# Working a nanobody against a helix arginine and an exposed strand

One arginine stands out on this target. It sits on a helix and carries a positive charge, beside a strand edged with small and greasy residues. The target is a DUF3024 domain-containing protein from Thermomonosporaceae, and the sequence here may be only one domain of it. The binder is a nanobody. Nothing below has been tested at the bench: the structures and the effects on binding all come from a model.

Target sequence: MFDDFGPAERLHAAVRRCAPQIAAAPVQDEEAGLTRVIVTYRDAGPWLIRWDGTSYTWHNGPHKDTRLGPDPETAAARVATTLGATP

Starting nanobody: QVQLQESGGGLVQAGDSLRLSCAASGRTSGIKIMGWFRQAPGKEREFVAASGRYNYYADSVKGRFTISRNNAKNTVYLQMNSLKPEDTAVYYCVAFVIIGLVSPEDIRLRMYWGQGTQVTVSS

Modelled complex:
């Protein structure tokens, strides 16, 4: 199950578990051939999160290029805090 | 497939306004979010604005740019006021389109890009 998912799908699943009030989805970028996670909560976002090879990282928005760490559960909690959502 | 066509770019002076348009065609019924990114020379593409359930803006353009959308025409607009030389970039339309449902809570999206329209703001 998890072995068939890439980093974006693992983060998406972690956000759904940790902070289900956040609207999150995996997004395939047509040009890059990469999958990212789009997140929104109330007036925050929509922002994209990428996997940079070693860490989840904000891809755009006010925290662009800030690292969220390699662990999807920890990264999801940080996403929730950044968006103002209670885990 | 969704195709995106931008228009309205050009060369203007600082303080001027421009209005960009982007029309979507093809399988447009699944479009969830439309918006704009931009890319200045030597920089990566950066988010500018998006229209979905709410309208969203990068901090650098808040108060100067206004996004709006005509869903019947599948068209998004970017009104750019008080333009600065720092706004010089190729502006790309983007659409986030539903491509599948894994479960009632799992929506998958695909991000489509337009070809870009050049905006040049001279000082």
């Amino acid at each position: 199950m998890f072995d068939d998912f890439g980093p974006a799908e693992r983060l998406h699943a972690a956000v759904r578990r940790c902070a289900p009030q956040i609207a999150a989805a995996p997004v395939q970028d047509e040009e890059a051939g990469l999958t990212r996670v789009i997140v929104t909560y109330r007036d925050a976002g929509p922002w994209l999160i990428r996997w940079d090879g070693t860490s989840y990282t904000w891809h755009n928005g006010p925290h662009k290029d800030t690292r969220l760490g390699p662990d999807p559960e920890t990264a999801a909690a940080r996403v929730a805090t950044t968006l103002g959502a209670t885990p | 497939q969704v195709q995106l066509q931008e228009s309205g770019g050009g060369l203007v002076q600082a303080g001027d306004s421009l209005r960009l348009s982007c029309a979507a065609s093809g399988r447009t019924s699944g479009i969830k979010i439309m918006g704009w990114f931009r890319q200045a020379p030597g920089k990566e593409r950066e988010f500018v604005a998006a229209s979905g359930r709410y309208n969203y803006y990068a901090d650098s353009v808040k108060g100067r740019f206004t996004i709006s959308r005509n869903n019947a025409k599948n068209t998004v607009y970017l009104q750019m006021n008080s333009l600065k030389p720092e706004d010089t970039a190729v502006y790309y339309c983007v659409a986030f389109v539903i491509i599948g449902l894994v479960s009632p809570e799992d929506i998958r999206l695909r991000m489509y890009w337009g070809q870009g329209t050049q905006v040049t703001v001279s000082s």

Residues are numbered sequentially along each chain. The arginine is the target's Arg16. In the starting model, the binder's Asp106, in CDR3, forms a salt bridge with it. Further along CDR3, Leu109 packs on the target's Ala25 and Val27 while its backbone hydrogen-bonds with Pro26 and Gln28. CDR2 covers a target loop, with Tyr54 on Arg42, Tyr56 on Asp43, Gly45 and Pro46, and Ala50 on Pro46. Each trial below changes the baseline, meaning the best design so far.

## Ser103 to Ala with Asp106 to Trp

What if two CDR3 residues change together, Ser103 to Ala and Asp106 to Trp? Computed binding goes down sharply, and the baseline stays. Ser103 has no steady target contact, but Asp106 holds the salt bridge with Arg16. The model no longer places the variant reliably. A likely reason is that tryptophan, bulky and uncharged, is a poor replacement for a small acid beside an arginine, though the pair was tested only together.

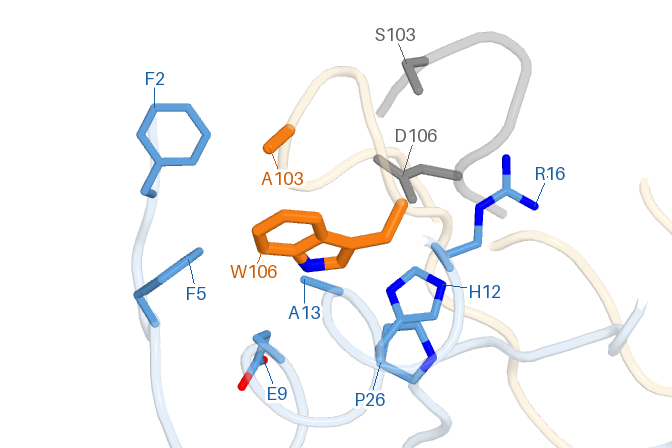
Trial 1, Asp106 to Trp and Ser103 to Ala, near target residues Glu9, His12 and Arg16, with the old side chains gray, the new ones orange and the target blue. Only one of the repeated predictions is pictured each time, with dashes for its possible hydrogen bonds; the description keeps to bonds found in a majority of the models.

## Ile33 to Leu, Tyr54 to Phe and Asp59 to Glu

Can three conservative swaps, Ile33 to Leu in CDR1 plus Tyr54 to Phe and Asp59 to Glu in CDR2, help as a set? They do not: the modelled interaction gets weaker, and the baseline is kept. Before the swaps, Tyr54 packs on the target's Arg42, Ile33 only grazes Ile38, and Asp59 touches nothing steadily. With no dependable placement for the variant, the contacts cannot say which swap does the harm.

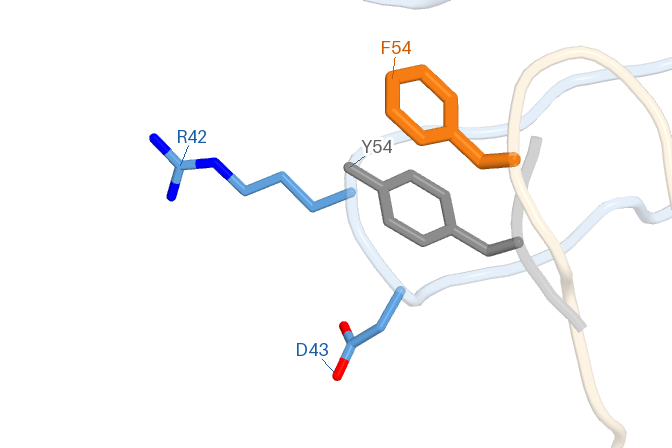
Trial 2, showing Tyr54 to Phe near target residues Arg42 and Asp43.

## Tyr54 to Pro

What does CDR2 lose if Tyr54 to Pro is the only swap? A great deal: computed binding drops far below the baseline, which stands. Tyr54 packs on the target's Arg42, and the variant has no trustworthy pose. Proline is smaller and has no aromatic ring, so it probably cannot replace that packing.

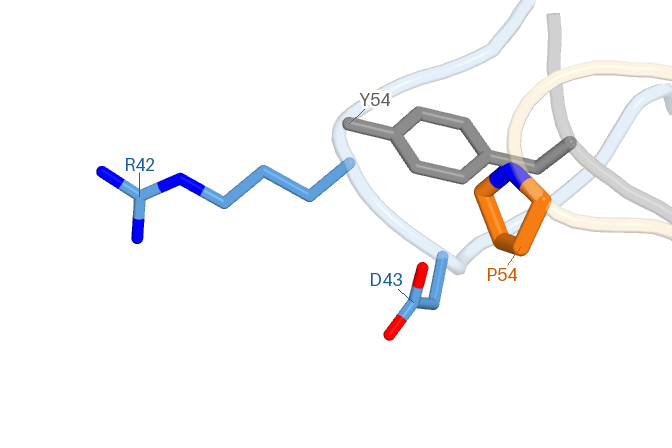
Trial 3, Tyr54 to Pro, laid onto the earlier design's pose near target residues Arg42 and Asp43.

## Asp106 to Ala

What happens when Asp106 to Ala is made alone, trimming the side chain to almost nothing? The modelled interaction gets weaker, and the baseline does not move. The salt bridge with the target's Arg16 can no longer form, and the model loses its grip on the pose. Alanine has no polar group to offer the arginine, which probably accounts for the loss.

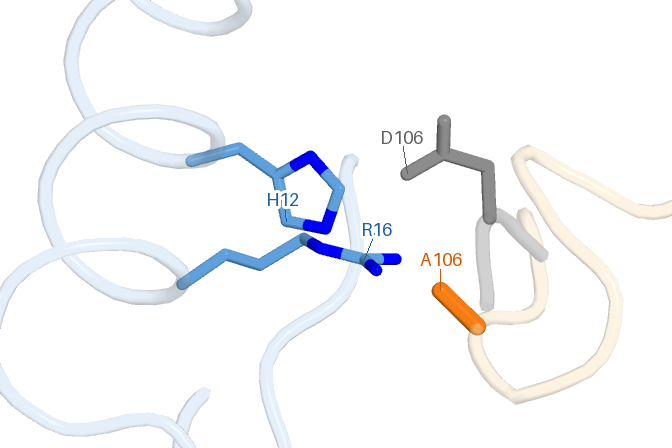
Trial 4, Asp106 to Ala, near target residues His12 and Arg16.

## Arg53 to Glu, Asn55 to Leu and Asp106 to Asn

And if Asp106 to Asn comes with two CDR2 swaps, Arg53 to Glu and Asn55 to Leu? Computed binding goes up by a large margin, and this triple variant becomes the baseline. Residue 106 gives up its salt bridge but still packs on the target's Arg16. Positions 53 and 55 have no steady target contact before or after. Asparagine stays polar without the charge, which may suit this spot, but the three swaps share the credit and the contacts do not divide it.

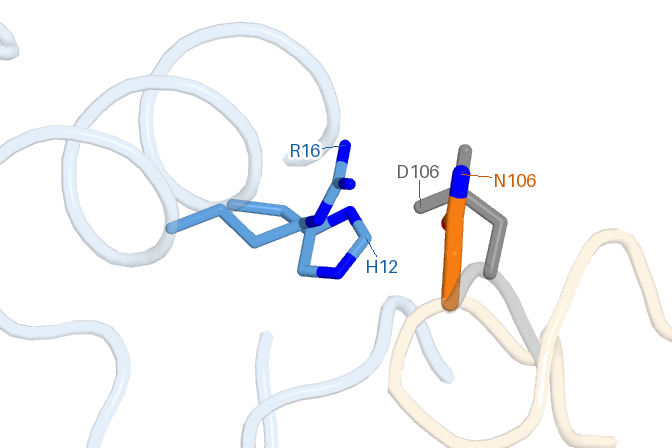
Trial 5, showing Asp106 to Asn near target residues His12 and Arg16.

## Leu109 to Met

Does Leu109 to Met, one greasy side chain for another in the middle of CDR3, make a difference? Yes, the modelled interaction gets stronger, and methionine joins the baseline. Yet the listed contacts are identical: packing on the target's Ala25 and Val27, and backbone hydrogen bonds with Pro26 and Gln28. They do not explain the gain.

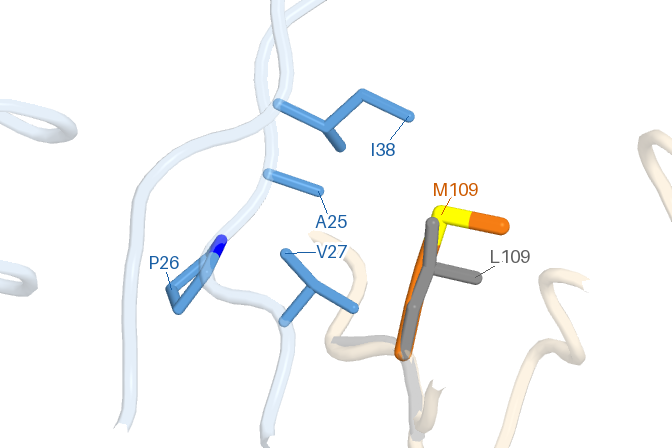
Trial 6, Leu109 to Met, near target residues Ala25, Pro26, Val27 and Ile38.

## Met109 to Val with Met111 to Trp

How does the strand-facing part of CDR3 take Met109 to Val together with Met111 to Trp? Badly: computed binding falls a long way, and the baseline remains. Met109 packs on the target's Ala25 and Val27. Met111 packs on Asp29 and Leu48, and its backbone hydrogen-bonds with Gln28 and Glu30. The variant has no reliable pose. One side chain shrinks and the other grows, so a poorer fit is plausible, but the trial cannot assign blame.

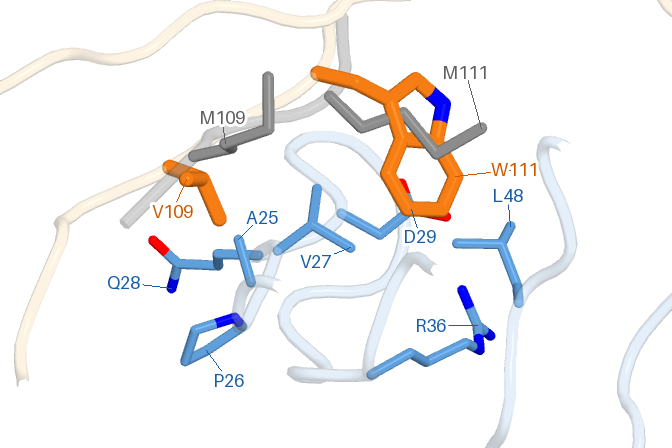
Trial 7, Met111 to Trp and Met109 to Val, laid onto the earlier design's pose near target residues Val27, Asp29 and Leu48.

## Tyr54 to Phe

What is the hydroxyl of Tyr54 worth, if Tyr54 to Phe is the only swap? Something, it seems, since the modelled interaction gets weaker and tyrosine stays in the baseline. Phenylalanine still packs on the target's Arg42 but loses Asp43, while Ile107 gains packing on Ala25. Losing a polar group beside two charged residues is a reasonable explanation.

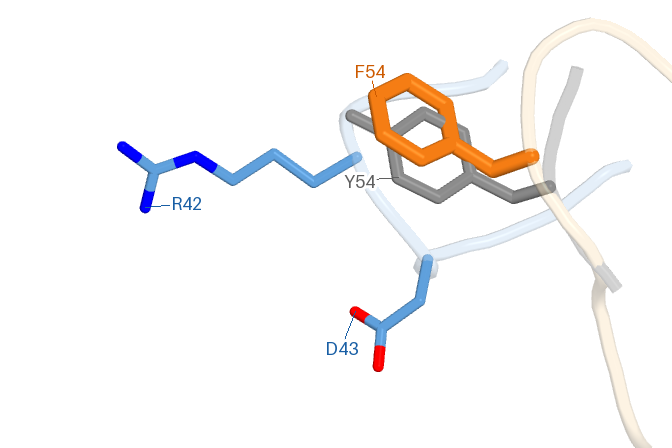
Trial 8, Tyr54 to Phe, near target residues Arg42 and Asp43.

## Arg110 to Lys with Met111 to Glu

Can neighboring CDR3 residues change character, with Arg110 to Lys and Met111 to Glu? Computed binding goes down steeply, so neither swap is carried forward. Arg110 hydrogen-bonds to the target's Gln28 and packs on Glu30, while Met111 packs on Asp29 and Leu48. No pose can be trusted for the variant. Lysine keeps the positive charge, whereas glutamate puts a negative one near acidic Asp29, a likely but unisolated cause.

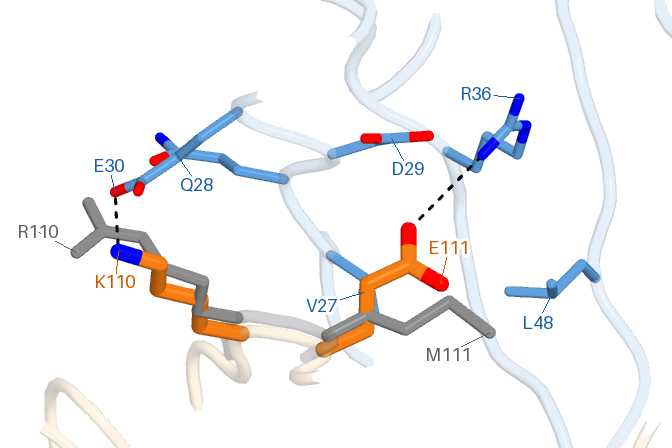
Trial 9, Met111 to Glu and Arg110 to Lys, near target residues Gln28, Asp29, Glu30 and Leu48.

## Tyr54 to Phe, Tyr56 to Arg and Asn106 to Gln

What if both CDR2 tyrosines and the residue facing Arg16 change at once: Tyr54 to Phe, Tyr56 to Arg and Asn106 to Gln? The modelled interaction becomes much weaker, and the baseline holds. Phe54 keeps Arg42 and Asp43. Arg56 hydrogen-bonds to the target backbone at Asp43 and Gly45, but gives up the tyrosine's packing on Thr40, Asp43, Ala44 and Pro46. Gln106 has no steady contact with Arg16. The lost packing and the lost Arg16 contact may both matter; the trial cannot weigh them.

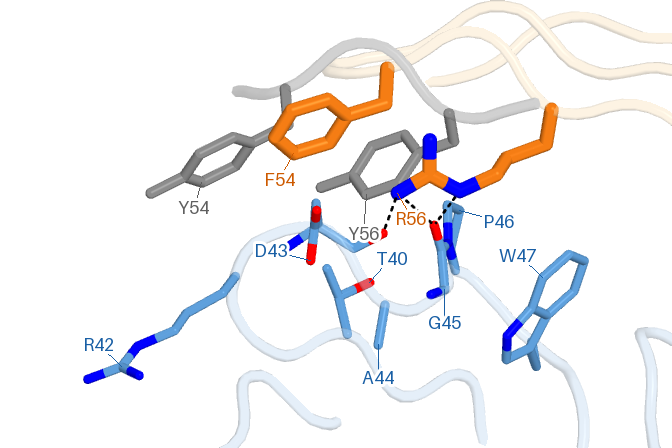
Trial 10, Tyr56 to Arg and Tyr54 to Phe, near target residues Thr40, Arg42, Asp43, Gly45 and Pro46.

## Ala50 to Leu

Would a larger greasy residue in CDR2, Ala50 to Leu, cover more of the target? Computed binding instead falls far below the baseline, which keeps its alanine. Leu50 still packs on the target's Pro46. Elsewhere, Tyr56 loses Asp43 and Ala44, and Asn106 loses Arg16, while Met111 gains Val27. The extra bulk probably disturbs its surroundings more than it helps.

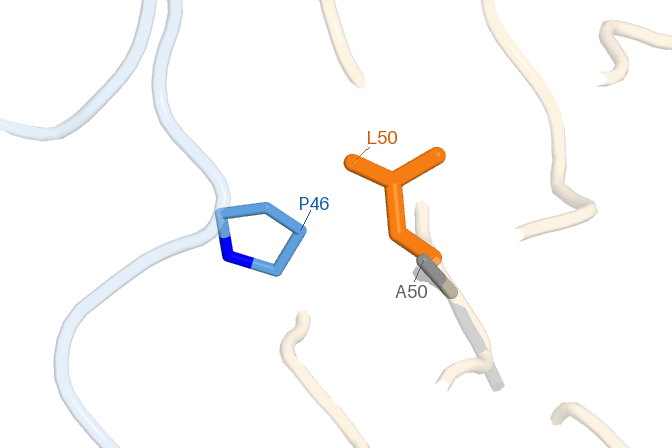
Trial 11, Ala50 to Leu, near target residue Pro46.

## Leu101 to Arg with Ile107 to Pro

What do two CDR3 swaps at the margins of the interface do, Leu101 to Arg and Ile107 to Pro? The modelled interaction gets stronger, and both enter the baseline. Residue 101 has no steady target contact before or after, and residue 107 only brushes the target near Ala25 and Pro26 in both forms. The visible gain is elsewhere: the binder's Glu105 now forms a salt bridge with the target's Arg16. That pairing of opposite charges may help, but which swap brings it about is unknown.

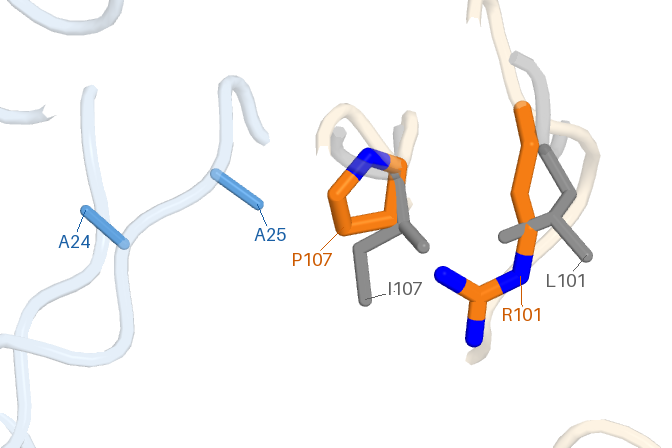
Trial 12, Ile107 to Pro and Leu101 to Arg, near target residues Ala24 and Ala25.

## Arg108 to Met

Can CDR3 do without a positive charge, with Arg108 to Met? Apparently not: computed binding goes down sharply, and arginine stays in the baseline. Arg108 forms a salt bridge with the target's Asp4 and packs on Phe2 and Pro26. Met108 keeps Pro26 and adds Gln28, but loses the other two. Glu105 also loses its salt bridge with Arg16, and Ile99 its packing on Phe2. The missing charge is the likeliest cause.

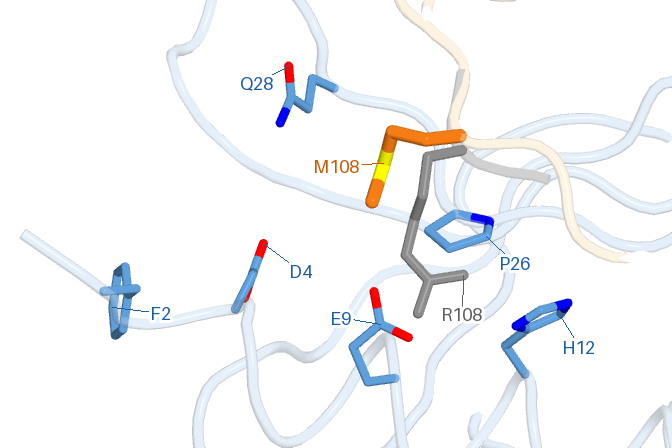
Trial 13, Arg108 to Met, near target residues Phe2, Asp4, Pro26 and Gln28.

## Met109 to Tyr

Does the strand welcome an aromatic ring, through Met109 to Tyr? The modelled interaction gets far weaker, so the baseline keeps methionine. Met109 packs on the target's Ala25 and Val27, and its backbone bonds with Pro26 and Gln28. The tyrosine variant has no dependable pose. Its side chain is larger and more rigid, and probably fits poorly here.

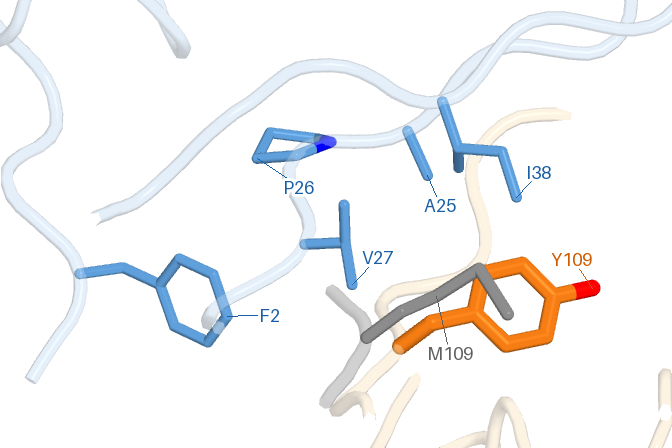
Trial 14, Met109 to Tyr, laid onto the earlier design's pose near target residues Ala25, Pro26, Val27 and Ile38.

## Ala50 to Ile with Ile99 to Leu

What about a branched residue in CDR2 and a subtle change in CDR3, Ala50 to Ile with Ile99 to Leu? Computed binding drops heavily, and the baseline is unchanged. Ala50 packs on the target's Pro46 and Ile99 on Phe2; the variant's placement is too uncertain to show what replaces them. Added bulk at 50 is a plausible cause, but the swaps are not separated.

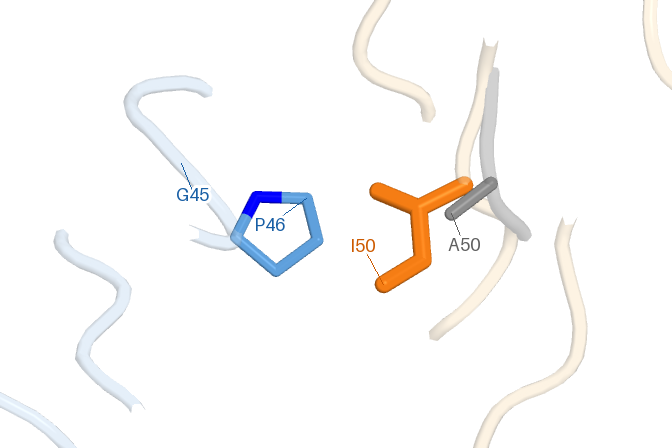
Trial 15, showing Ala50 to Ile laid onto the earlier design's pose near target residues Gly45 and Pro46.

## Leu55 to Ile with Met109 to Val

Is there room for two branched side chains, Leu55 to Ile in CDR2 and Met109 to Val in CDR3? The modelled interaction weakens greatly, and the baseline stands. Leu55 merely skims the target's Asp43, whereas Met109 packs on Ala25 and Val27. The variant lacks a credible pose. Valine's shorter side chain may fill the strand site less well, though Leu55 to Ile could contribute.

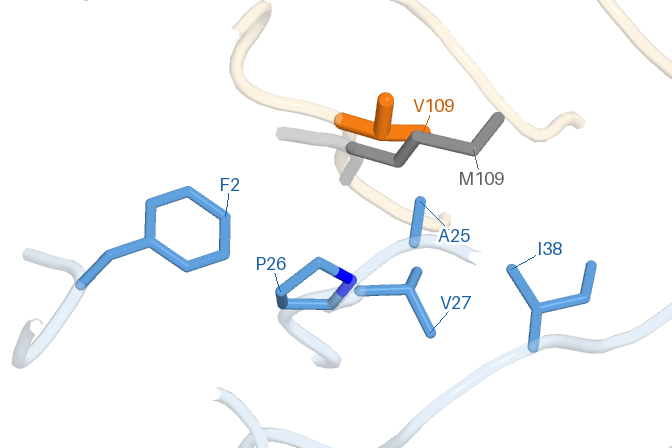
Trial 16, showing Met109 to Val laid onto the earlier design's pose near target residues Ala25, Pro26, Val27 and Ile38.

## The best design

The best design is the baseline set by Leu101 to Arg with Ile107 to Pro. It also carries Arg53 to Glu, Asn55 to Leu, Asp106 to Asn and Leu109 to Met, and its predicted binding is far better than the start's.

Final nanobody: QVQLQESGGGLVQAGDSLRLSCAASGRTSGIKIMGWFRQAPGKEREFVAASGEYLYYADSVKGRFTISRNNAKNTVYLQMNSLKPEDTAVYYCVAFVIIGRVSPENPRMRMYWGQGTQVTVSS

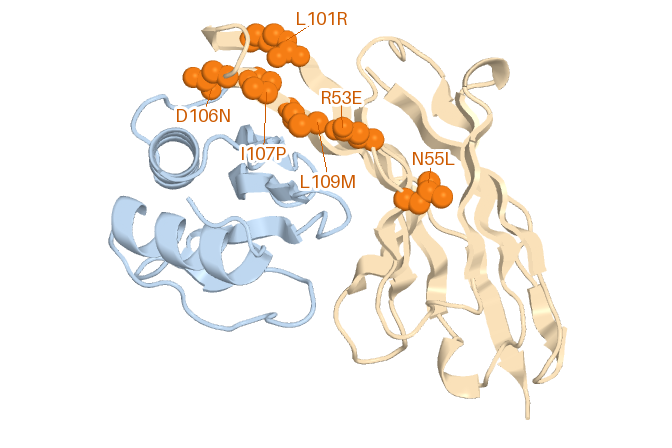
The whole final complex, target pale blue and binder pale orange, with the side chains that differ from the start as orange spheres.

## What this target wants from a binder

Along the target's strand, the predictions favor a flexible, medium-sized greasy residue at binder position 109. Leucine serves and methionine does better; tyrosine is much worse, and valine appears only in failing pairs. Next to it, position 108 wants arginine, which can pair with acidic Glu9 or Asp4. Arg110 and Met111 are best left alone, though they were changed only in combinations.

Facing Arg16, position 106 favors a compact polar side chain. Asparagine sits in the best design, and aspartate serves in the start. Alanine is worse, while tryptophan and glutamine appear only in losing combinations. A nearby acid, Glu105, can supply the charge pairing.

Over the loop around Pro46, position 50 should stay small: leucine alone costs a lot, and isoleucine loses in company. Position 54 favors tyrosine over phenylalanine, and strongly over proline. Tyr56 looks worth keeping for its broad packing, though its replacement was never tested alone. What to avoid, then, is bulk at 50, a lost charge at 108, and a poorly sized side chain at 109.